Student: The target is a DUF7768 domain-containing protein from Eubacteriales: MKLIYICSPYRGDTESNAAKARGYCRFACREGVVPIAPHLIYPQFLDDDIPEERETAMHLGTELLKRCDELWVFGDRISEGMKAELEAAEKSGIKIRYFKERGGEIHEDMA

The starting nanobody is: DVQLVESGGGLVQPGGSLRLSCAASGFTFSTYMMSWFRQAPGKEREFIGAIFAISRETYYADSEKGRFTISRDNSKNTLYLQMNSLRPEDTAVYYCAATRRGFPRSLEDYDYWGQGTLVTVSS

Predicted complex (target, then binder):
């Protein structure tokens, strides 16, 4: 069973973004994978508004990503934090897959 | 349809330079890591180097460092290979390939391949 790093926006409207990320994790469960979304976990105990704690969260996320089989990107926009995660996936040899929401349903963007 | 089309191959003298292009269509070029391979007569397909989709960093096979430079222009959906100080042993068919894996060196990891362009280095 594959371990999948869930990559989606967090900063900005954090409540809305967290709700979307929970939906992405639910989608991943239905696809038969083990989702992990650090941006749903680390804000429980690290403050994203404190620079040192945000840097810690990014570092911990990168360590977790190295243990994942794939990184799944959700949403139409790539934030600065998401770009860092994508760069880390590239350098770690992690497969990257892109998904979009259309009509309330999630579909992989194959091309 | 997805297409990768290499061009710029031809006959060049030893010590010369050549720039290859790989024109991409039918997929989102900017999200794909792009790579160059070559296959000399009677040999297996050999990795030359790659350029990442996001970071735009390049890396090269150890044997190819210093003479070849890979670049990309996402606005033109085009990958480039600049080859300098060419030698007869660089004679091969050169292929571009595309993947969404972060550091593939296995041929199985590539989603799309071009048909190749012939480079001949001879007097």
């Amino acid at each position: 069973m594959k371990l999948i790093y869930i990559c989606s926006p967090y900063r900005g409207d954090t409540e809305s973004n967290a709700a979307k990320a929970r939906g992405y994790c639910r989608f991943a469960c239905r696809e038969g994978v083990v989702p992990i979304a650090p941006h749903l976990i680390y804000p429980q105990f690290l403050d994203d508004d404190i620079p040192e704690e945000r840097e810690t969260a990014m570092h911990l996320g990168t360590e977790l990503l190295k243990r994942c089989d794939e990184l799944w990107v959700f949403g139409d926009r790539i934030s600065e934090g998401m770009k860092a995660e994508l760069e880390a996936a590239e350098k770690s040899g992690i497969k990257i897959r892109y998904f979009k929401e259309r009509g309330g349903e999630i579909h992989e963007d194959m091309a | 349809d997805v297409q990768l089309v290499e061009s710029g191959g031809g006959l060049v003298q030893p010590g010369g330079s050549l720039r290859l292009s790989c024109a991409a269509s039918g997929f989102t070029f900017s999200t794909y890591m792009m790579s160059w391979f070559r296959q000399a007569p009677g040999k297996e397909r050999e990795f030359i180097g790659a350029i990442f989709a996001i970071s735009r960093e390049t890396y090269y096979a150890d044997s190819e460092k210093g003479r070849f430079t890979i670049s990309r222009d996402n606005s033109k959906n085009t990958l480039y290979l600049q080859m300098n100080s060419l030698r007869p042993e660089d004679t091969a068919v050169y292929y571009c390939a595309a993947t969404r894996r972060g550091f593939p060196r296995s041929l199985e990891d590539y989603d799309y391949w071009g048909q190749g362009t012939l480079v001949t280095v001879s007097s």

Tutor: All structures and binding changes here are computed predictions rather than measurements.

Student: Numbering sequentially along each chain, would the binder swaps F27→P and S55→K tighten or loosen the grip?

Tutor: Loosen it, by prediction. F27 rests against target A111, while S55 touches target E87 and hydrogen-bonds to E90. The variant has no reliable pose, but proline may distort CDR1, and lysine removes serine's small hydroxyl side chain. The start remains our template.

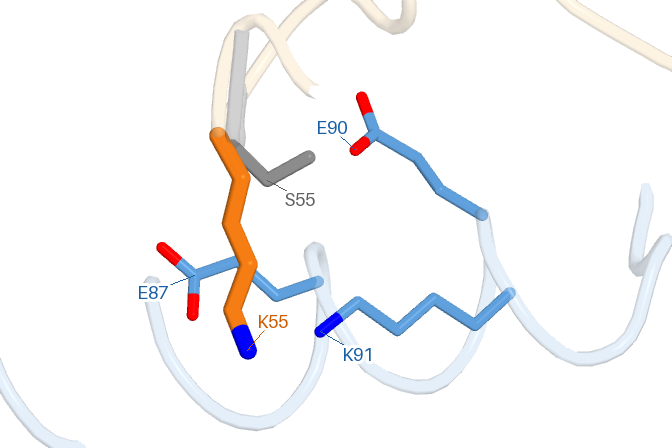
S55→K is overlaid on the template's pose near target E87, E90 and K91, with the old side chain gray, the new orange and the target blue. Dashes in these pictures mark polar contacts in a single prediction; the description keeps to bonds found in a majority of the models.

Student: Say we make Y32→W and Y112→E. Gain, loss, or no real change?

Tutor: A predicted loss. Y32 hydrogen-bonds to the backbone of target M110, a residue Y112 only grazes. The new contacts are uncertain, though tryptophan's lack of a hydroxyl could matter.

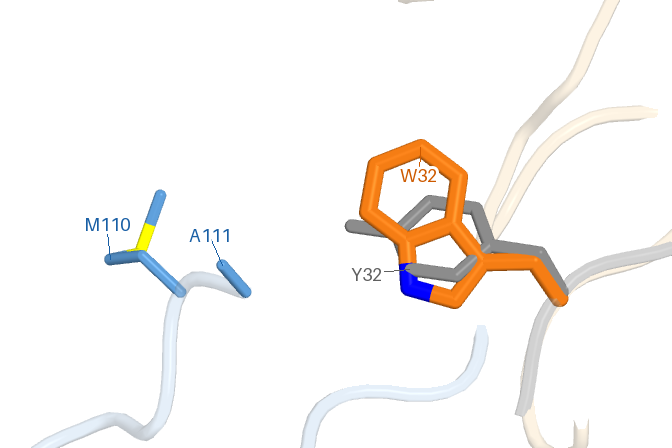
Y32→W is overlaid near target M110 and A111.

Student: Would the variant with F103→I and D111→Y hurt the grip?

Tutor: No, it should improve it. In CDR3, F103 only skims target E90 and G93, whereas I103 settles against G93. Binder Y111 brushes target K95, where aspartate has no steady contact, and binder R100 gains a hydrogen bond to target A111's backbone. Isoleucine may fit better against the glycine, but either swap could be responsible. Both enter the template.

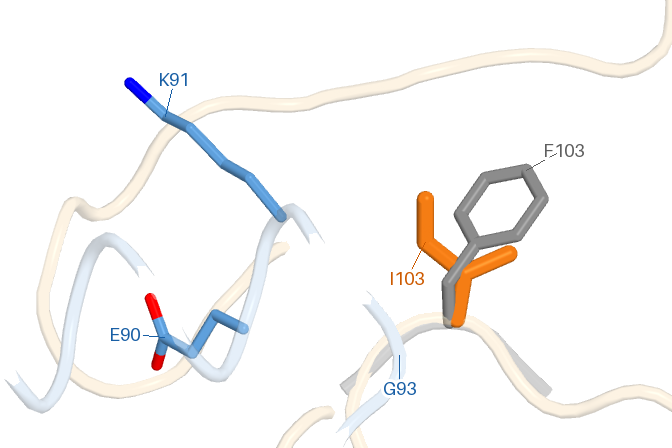
F103→I is shown with target E90, K91 and G93.

Student: Can you tell me whether T31→I with A53→K damages the interface?

Tutor: Yes, predicted binding suffers badly. T31 lies against target Y98, and A53's backbone hydrogen-bonds to target E90. No dependable pose emerges; lysine may be too long here, despite the acidic neighbor.

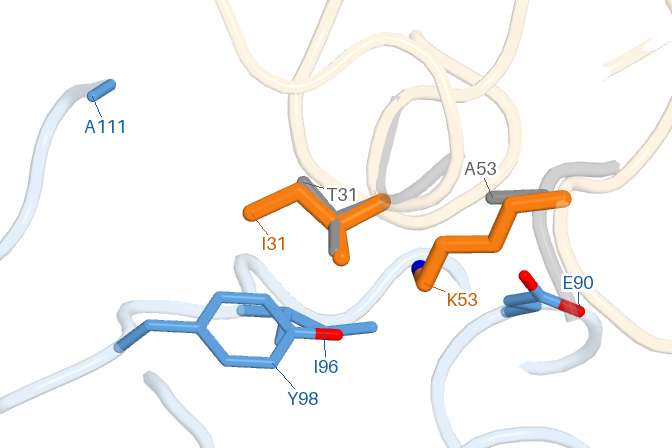
A53→K and T31→I are overlaid near target E90, I96 and Y98.

Student: After T31→V and R100→M, does binding go down?

Tutor: Yes, the prediction drops steeply. R100 pairs backbones with target I96, leans on Y98 and hydrogen-bonds to the target backbone at D109 and A111. The variant's placement is unclear, but methionine lacks arginine's side-chain donors, and valine removes a hydroxyl near target Y98.

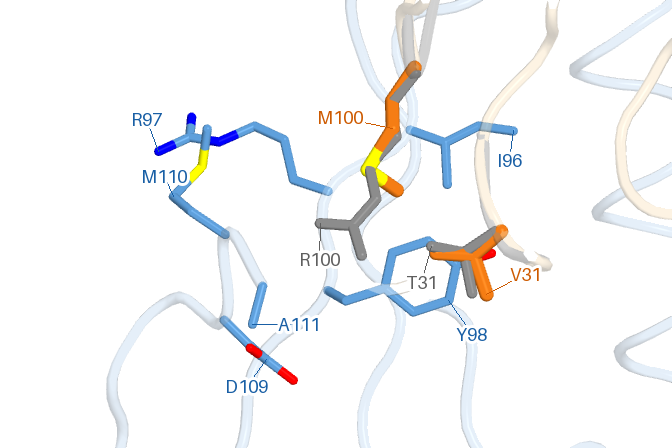
R100→M and T31→V are overlaid near target Y98, D109 and A111.

Student: If we make E57→N and R101→Y, do we lose affinity?

Tutor: Yes, computed affinity falls sharply. E57 forms a salt bridge with target K91, and R101 rests on target K95. Neither replacement can be placed reliably, but neutral asparagine cannot keep that charge pair.

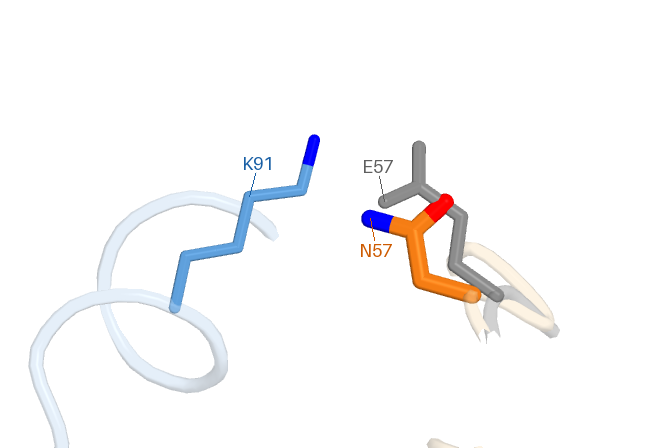
E57→N is overlaid near target K91.

Student: Would E57→N with I103→F tighten or loosen the grip?

Tutor: Loosen it greatly, in the model, leaving the pose unsettled. This removes the charge facing target K91 and the isoleucine against target G93. Two poor variants now share E57→N, which casts suspicion on it without isolating it.

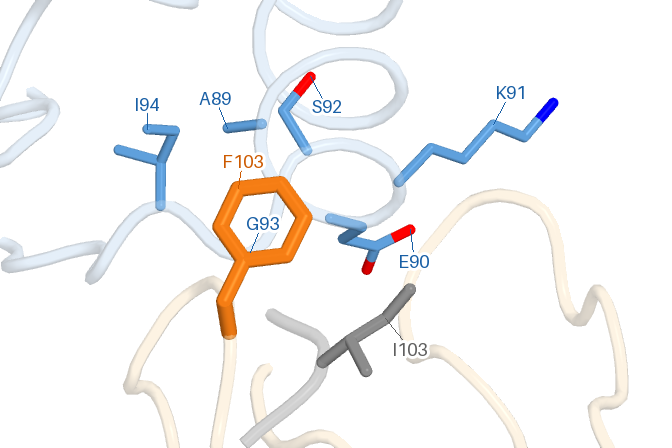
I103→F is overlaid near target E90, K91 and G93.

Student: Say we introduce T31→V and R100→F. Gain, loss, or no change?

Tutor: A large predicted loss. Both template residues touch target Y98. Phenylalanine could in principle stack there, but no trustworthy pose supports that, and its ring cannot supply arginine's hydrogen bonds.

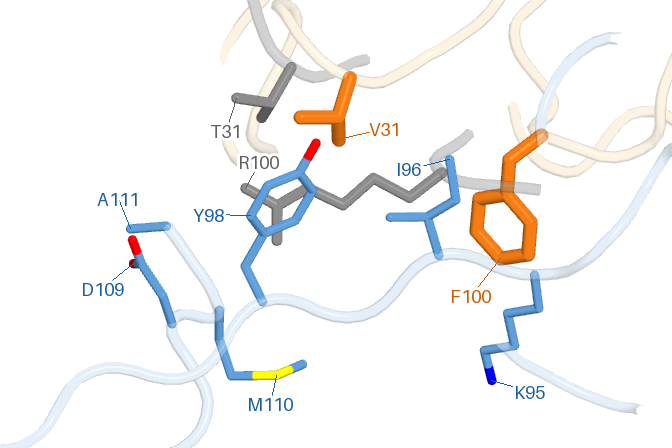
R100→F and T31→V are shown with target I96, Y98 and D109.

Student: Would the E57→W and R100→I variant hurt the grip?

Tutor: Yes, it is expected to weaken binding severely. Hydrophobic residues replace the partners of target K91 and of the target backbone at D109 and A111. The new arrangement is uncertain, but both polar anchors are probably lost.

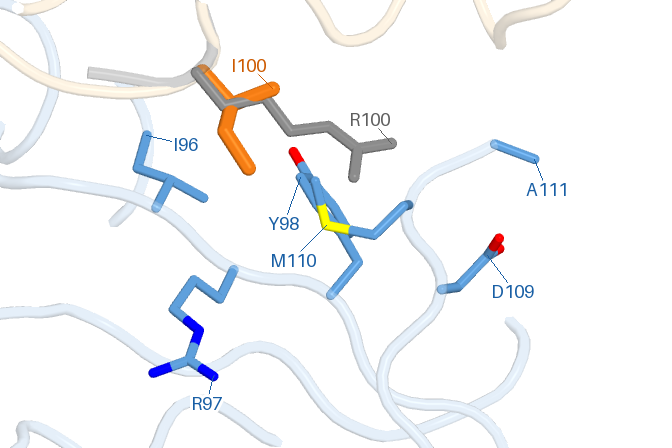
R100→I is overlaid near target Y98, D109 and A111.

Student: Do I54→V and S55→N damage the interface?

Tutor: Yes, modelled binding suffers greatly. In CDR2, I54 spans target K83, L86, E87 and E90 along a helix, and both it and S55 hydrogen-bond to E90. Without a firm pose, I can only infer that shortening one side chain and enlarging its neighbor upsets this fit.

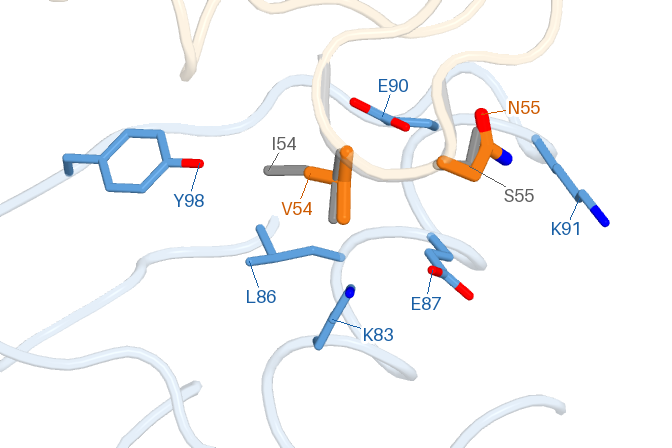
I54→V and S55→N are shown with target K83, L86, E87 and E90.

Student: After I54→L and R101→I, does binding go down?

Tutor: No, predicted binding goes up. L54 keeps target L86 and E90, including the backbone hydrogen bond, but leaves K83 and E87. Binder S55 loses its side-chain bond to E90. I101 rests on target K95 as arginine does, so contacts alone don't explain the gain. Removing a positive charge beside that lysine may help. Both swaps join the template.

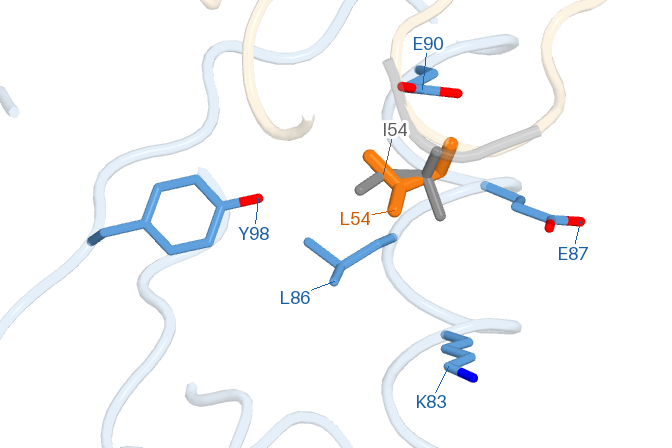
I54→L is shown with target K83, L86, E87 and E90.

Student: If we make R100→K and I101→Y, do we lose affinity?

Tutor: Yes, predicted affinity plunges, with no clear pose. Lysine keeps the charge but lacks arginine's forked head, which may be needed to reach both target D109 and A111. Tyrosine might also fit worse than isoleucine against target K95.

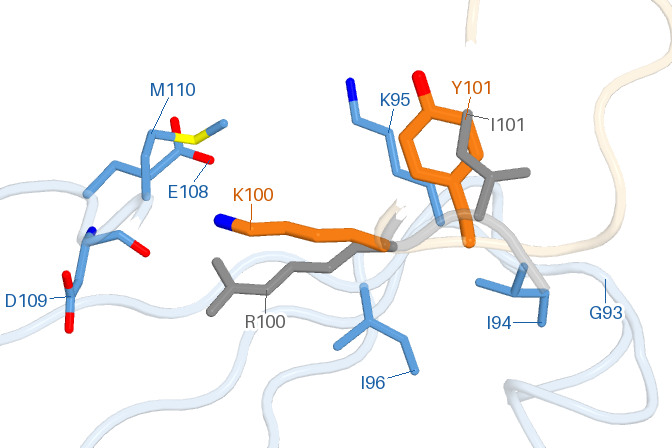
R100→K and I101→Y are overlaid near target K95, I96 and D109.

Student: Would E57→L and R100→P tighten or loosen the grip?

Tutor: Loosen it drastically, by prediction. The geometry is unresolved, but leucine cannot form a salt bridge with target K91, and proline, lacking an amide hydrogen, may spoil backbone pairing with target I96.

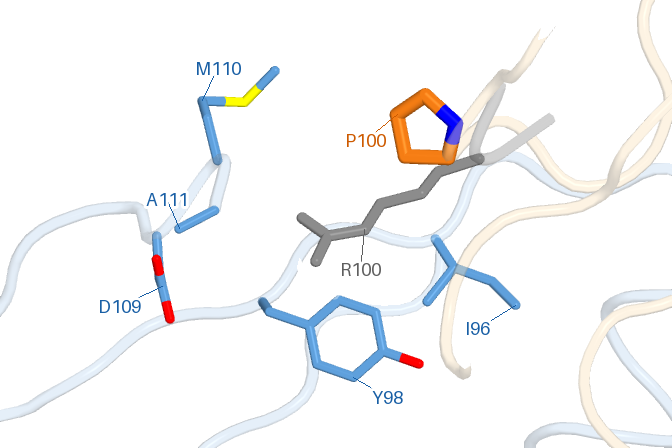
R100→P is overlaid near target I96, Y98 and D109.

Student: Say we build in A53→L and I103→V. Gain, loss, or no change?

Tutor: A heavy computed loss. Leucine may crowd the spot where A53's backbone meets target E90, while valine may reach target G93 less well than isoleucine. There is no reliable structure to settle it.

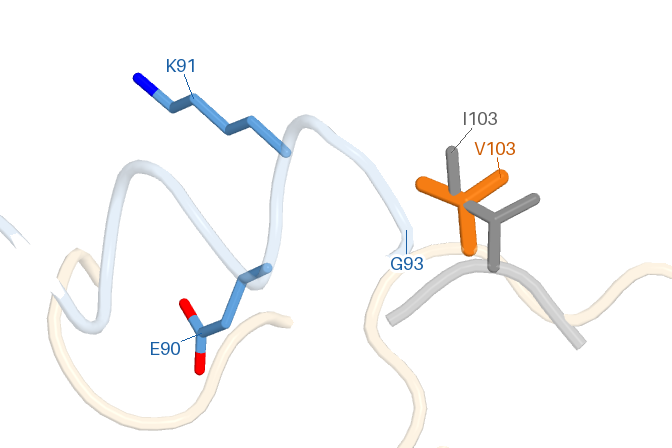
I103→V is shown with target E90, K91 and G93.

Student: Would the T28→S and R100→G variant hurt the grip?

Tutor: Yes, expected binding is far weaker, and the pose doubtful. Serine could retain T28's hydrogen bond to target A111. Glycine offers no side chain to target Y98, D109 or A111, making it the likelier cause.

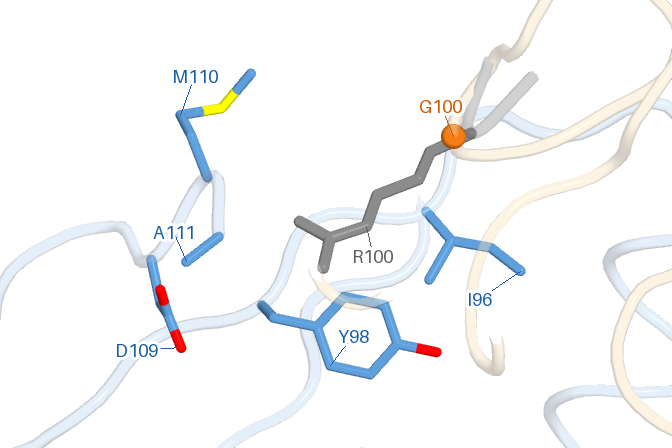
R100→G is overlaid near target Y98, D109 and A111.

Student: Can you tell me whether F52→Y with I103→Y damages the interface?

Tutor: Yes, predicted binding suffers severely. F52 lies against target E90 and K91, and I103 against target G93. The tyrosines cannot be positioned confidently; their added bulk or hydroxyls may not fit.

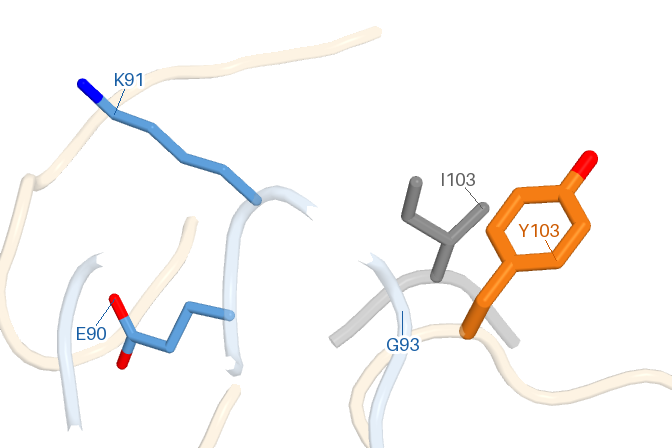
I103→Y is shown with target E90, K91 and G93.

Student: After F27→V and L54→S, does binding go down?

Tutor: No, modelled binding rises. V27 keeps the contact with target A111. S54 gives up leucine's packing on target L86 and E90, but keeps the backbone bond to E90 and adds one through its hydroxyl. Binder S55 regains its side-chain bond to E90, and binder G102 pairs backbones with target I94. Meanwhile, binder T28 loses its bond to target A111, and binder Y111 its packing on target M110. The new hydrogen bonds plausibly outweigh those losses, though neither swap is tested alone. Both enter the template.

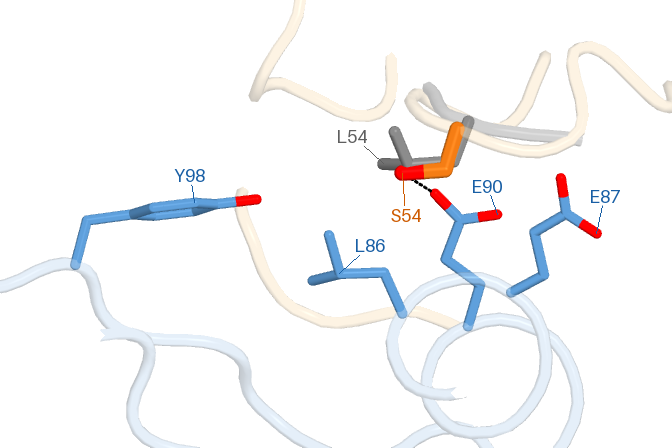
L54→S is shown with target L86, E87 and E90.

Student: Which design is best overall?

Tutor: This template, carrying F27→V, I54→S, R101→I, F103→I and D111→Y, is predicted to bind far better than the start, with a confidently modelled interface: DVQLVESGGGLVQPGGSLRLSCAASGVTFSTYMMSWFRQAPGKEREFIGAIFASSRETYYADSEKGRFTISRDNSKNTLYLQMNSLRPEDTAVYYCAATRIGIPRSLEDYYYWGQGTLVTVSS

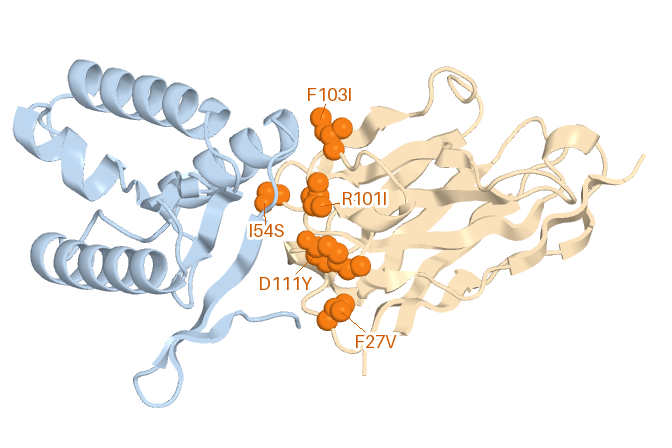
The final complex shows the target pale blue, the binder pale orange and the side chains differing from the start as orange spheres.

Student: What does this target want from a binder?

Tutor: The predictions favor small CDR2 residues, A53, S54 and S55, hydrogen-bonding to target E90, flanked by F52's ring and an acidic E57 facing target K91. In CDR3, they favor arginine at 100 for target I96, Y98, D109 and A111, isoleucines at 101 and 103 against target K95 and G93, and G102's backbone paired with target I94. In CDR1, T31 meets target Y98, while hydrophobic V27 and hydrogen-bonding Y32 hold the target's tail.

They disfavor replacing binder R100, even with lysine, removing the charge at 57, enlarging 53 or 55, and placing aromatic rings at 101 or 103. Because every variant pairs two swaps, these preferences for individual positions remain inferences.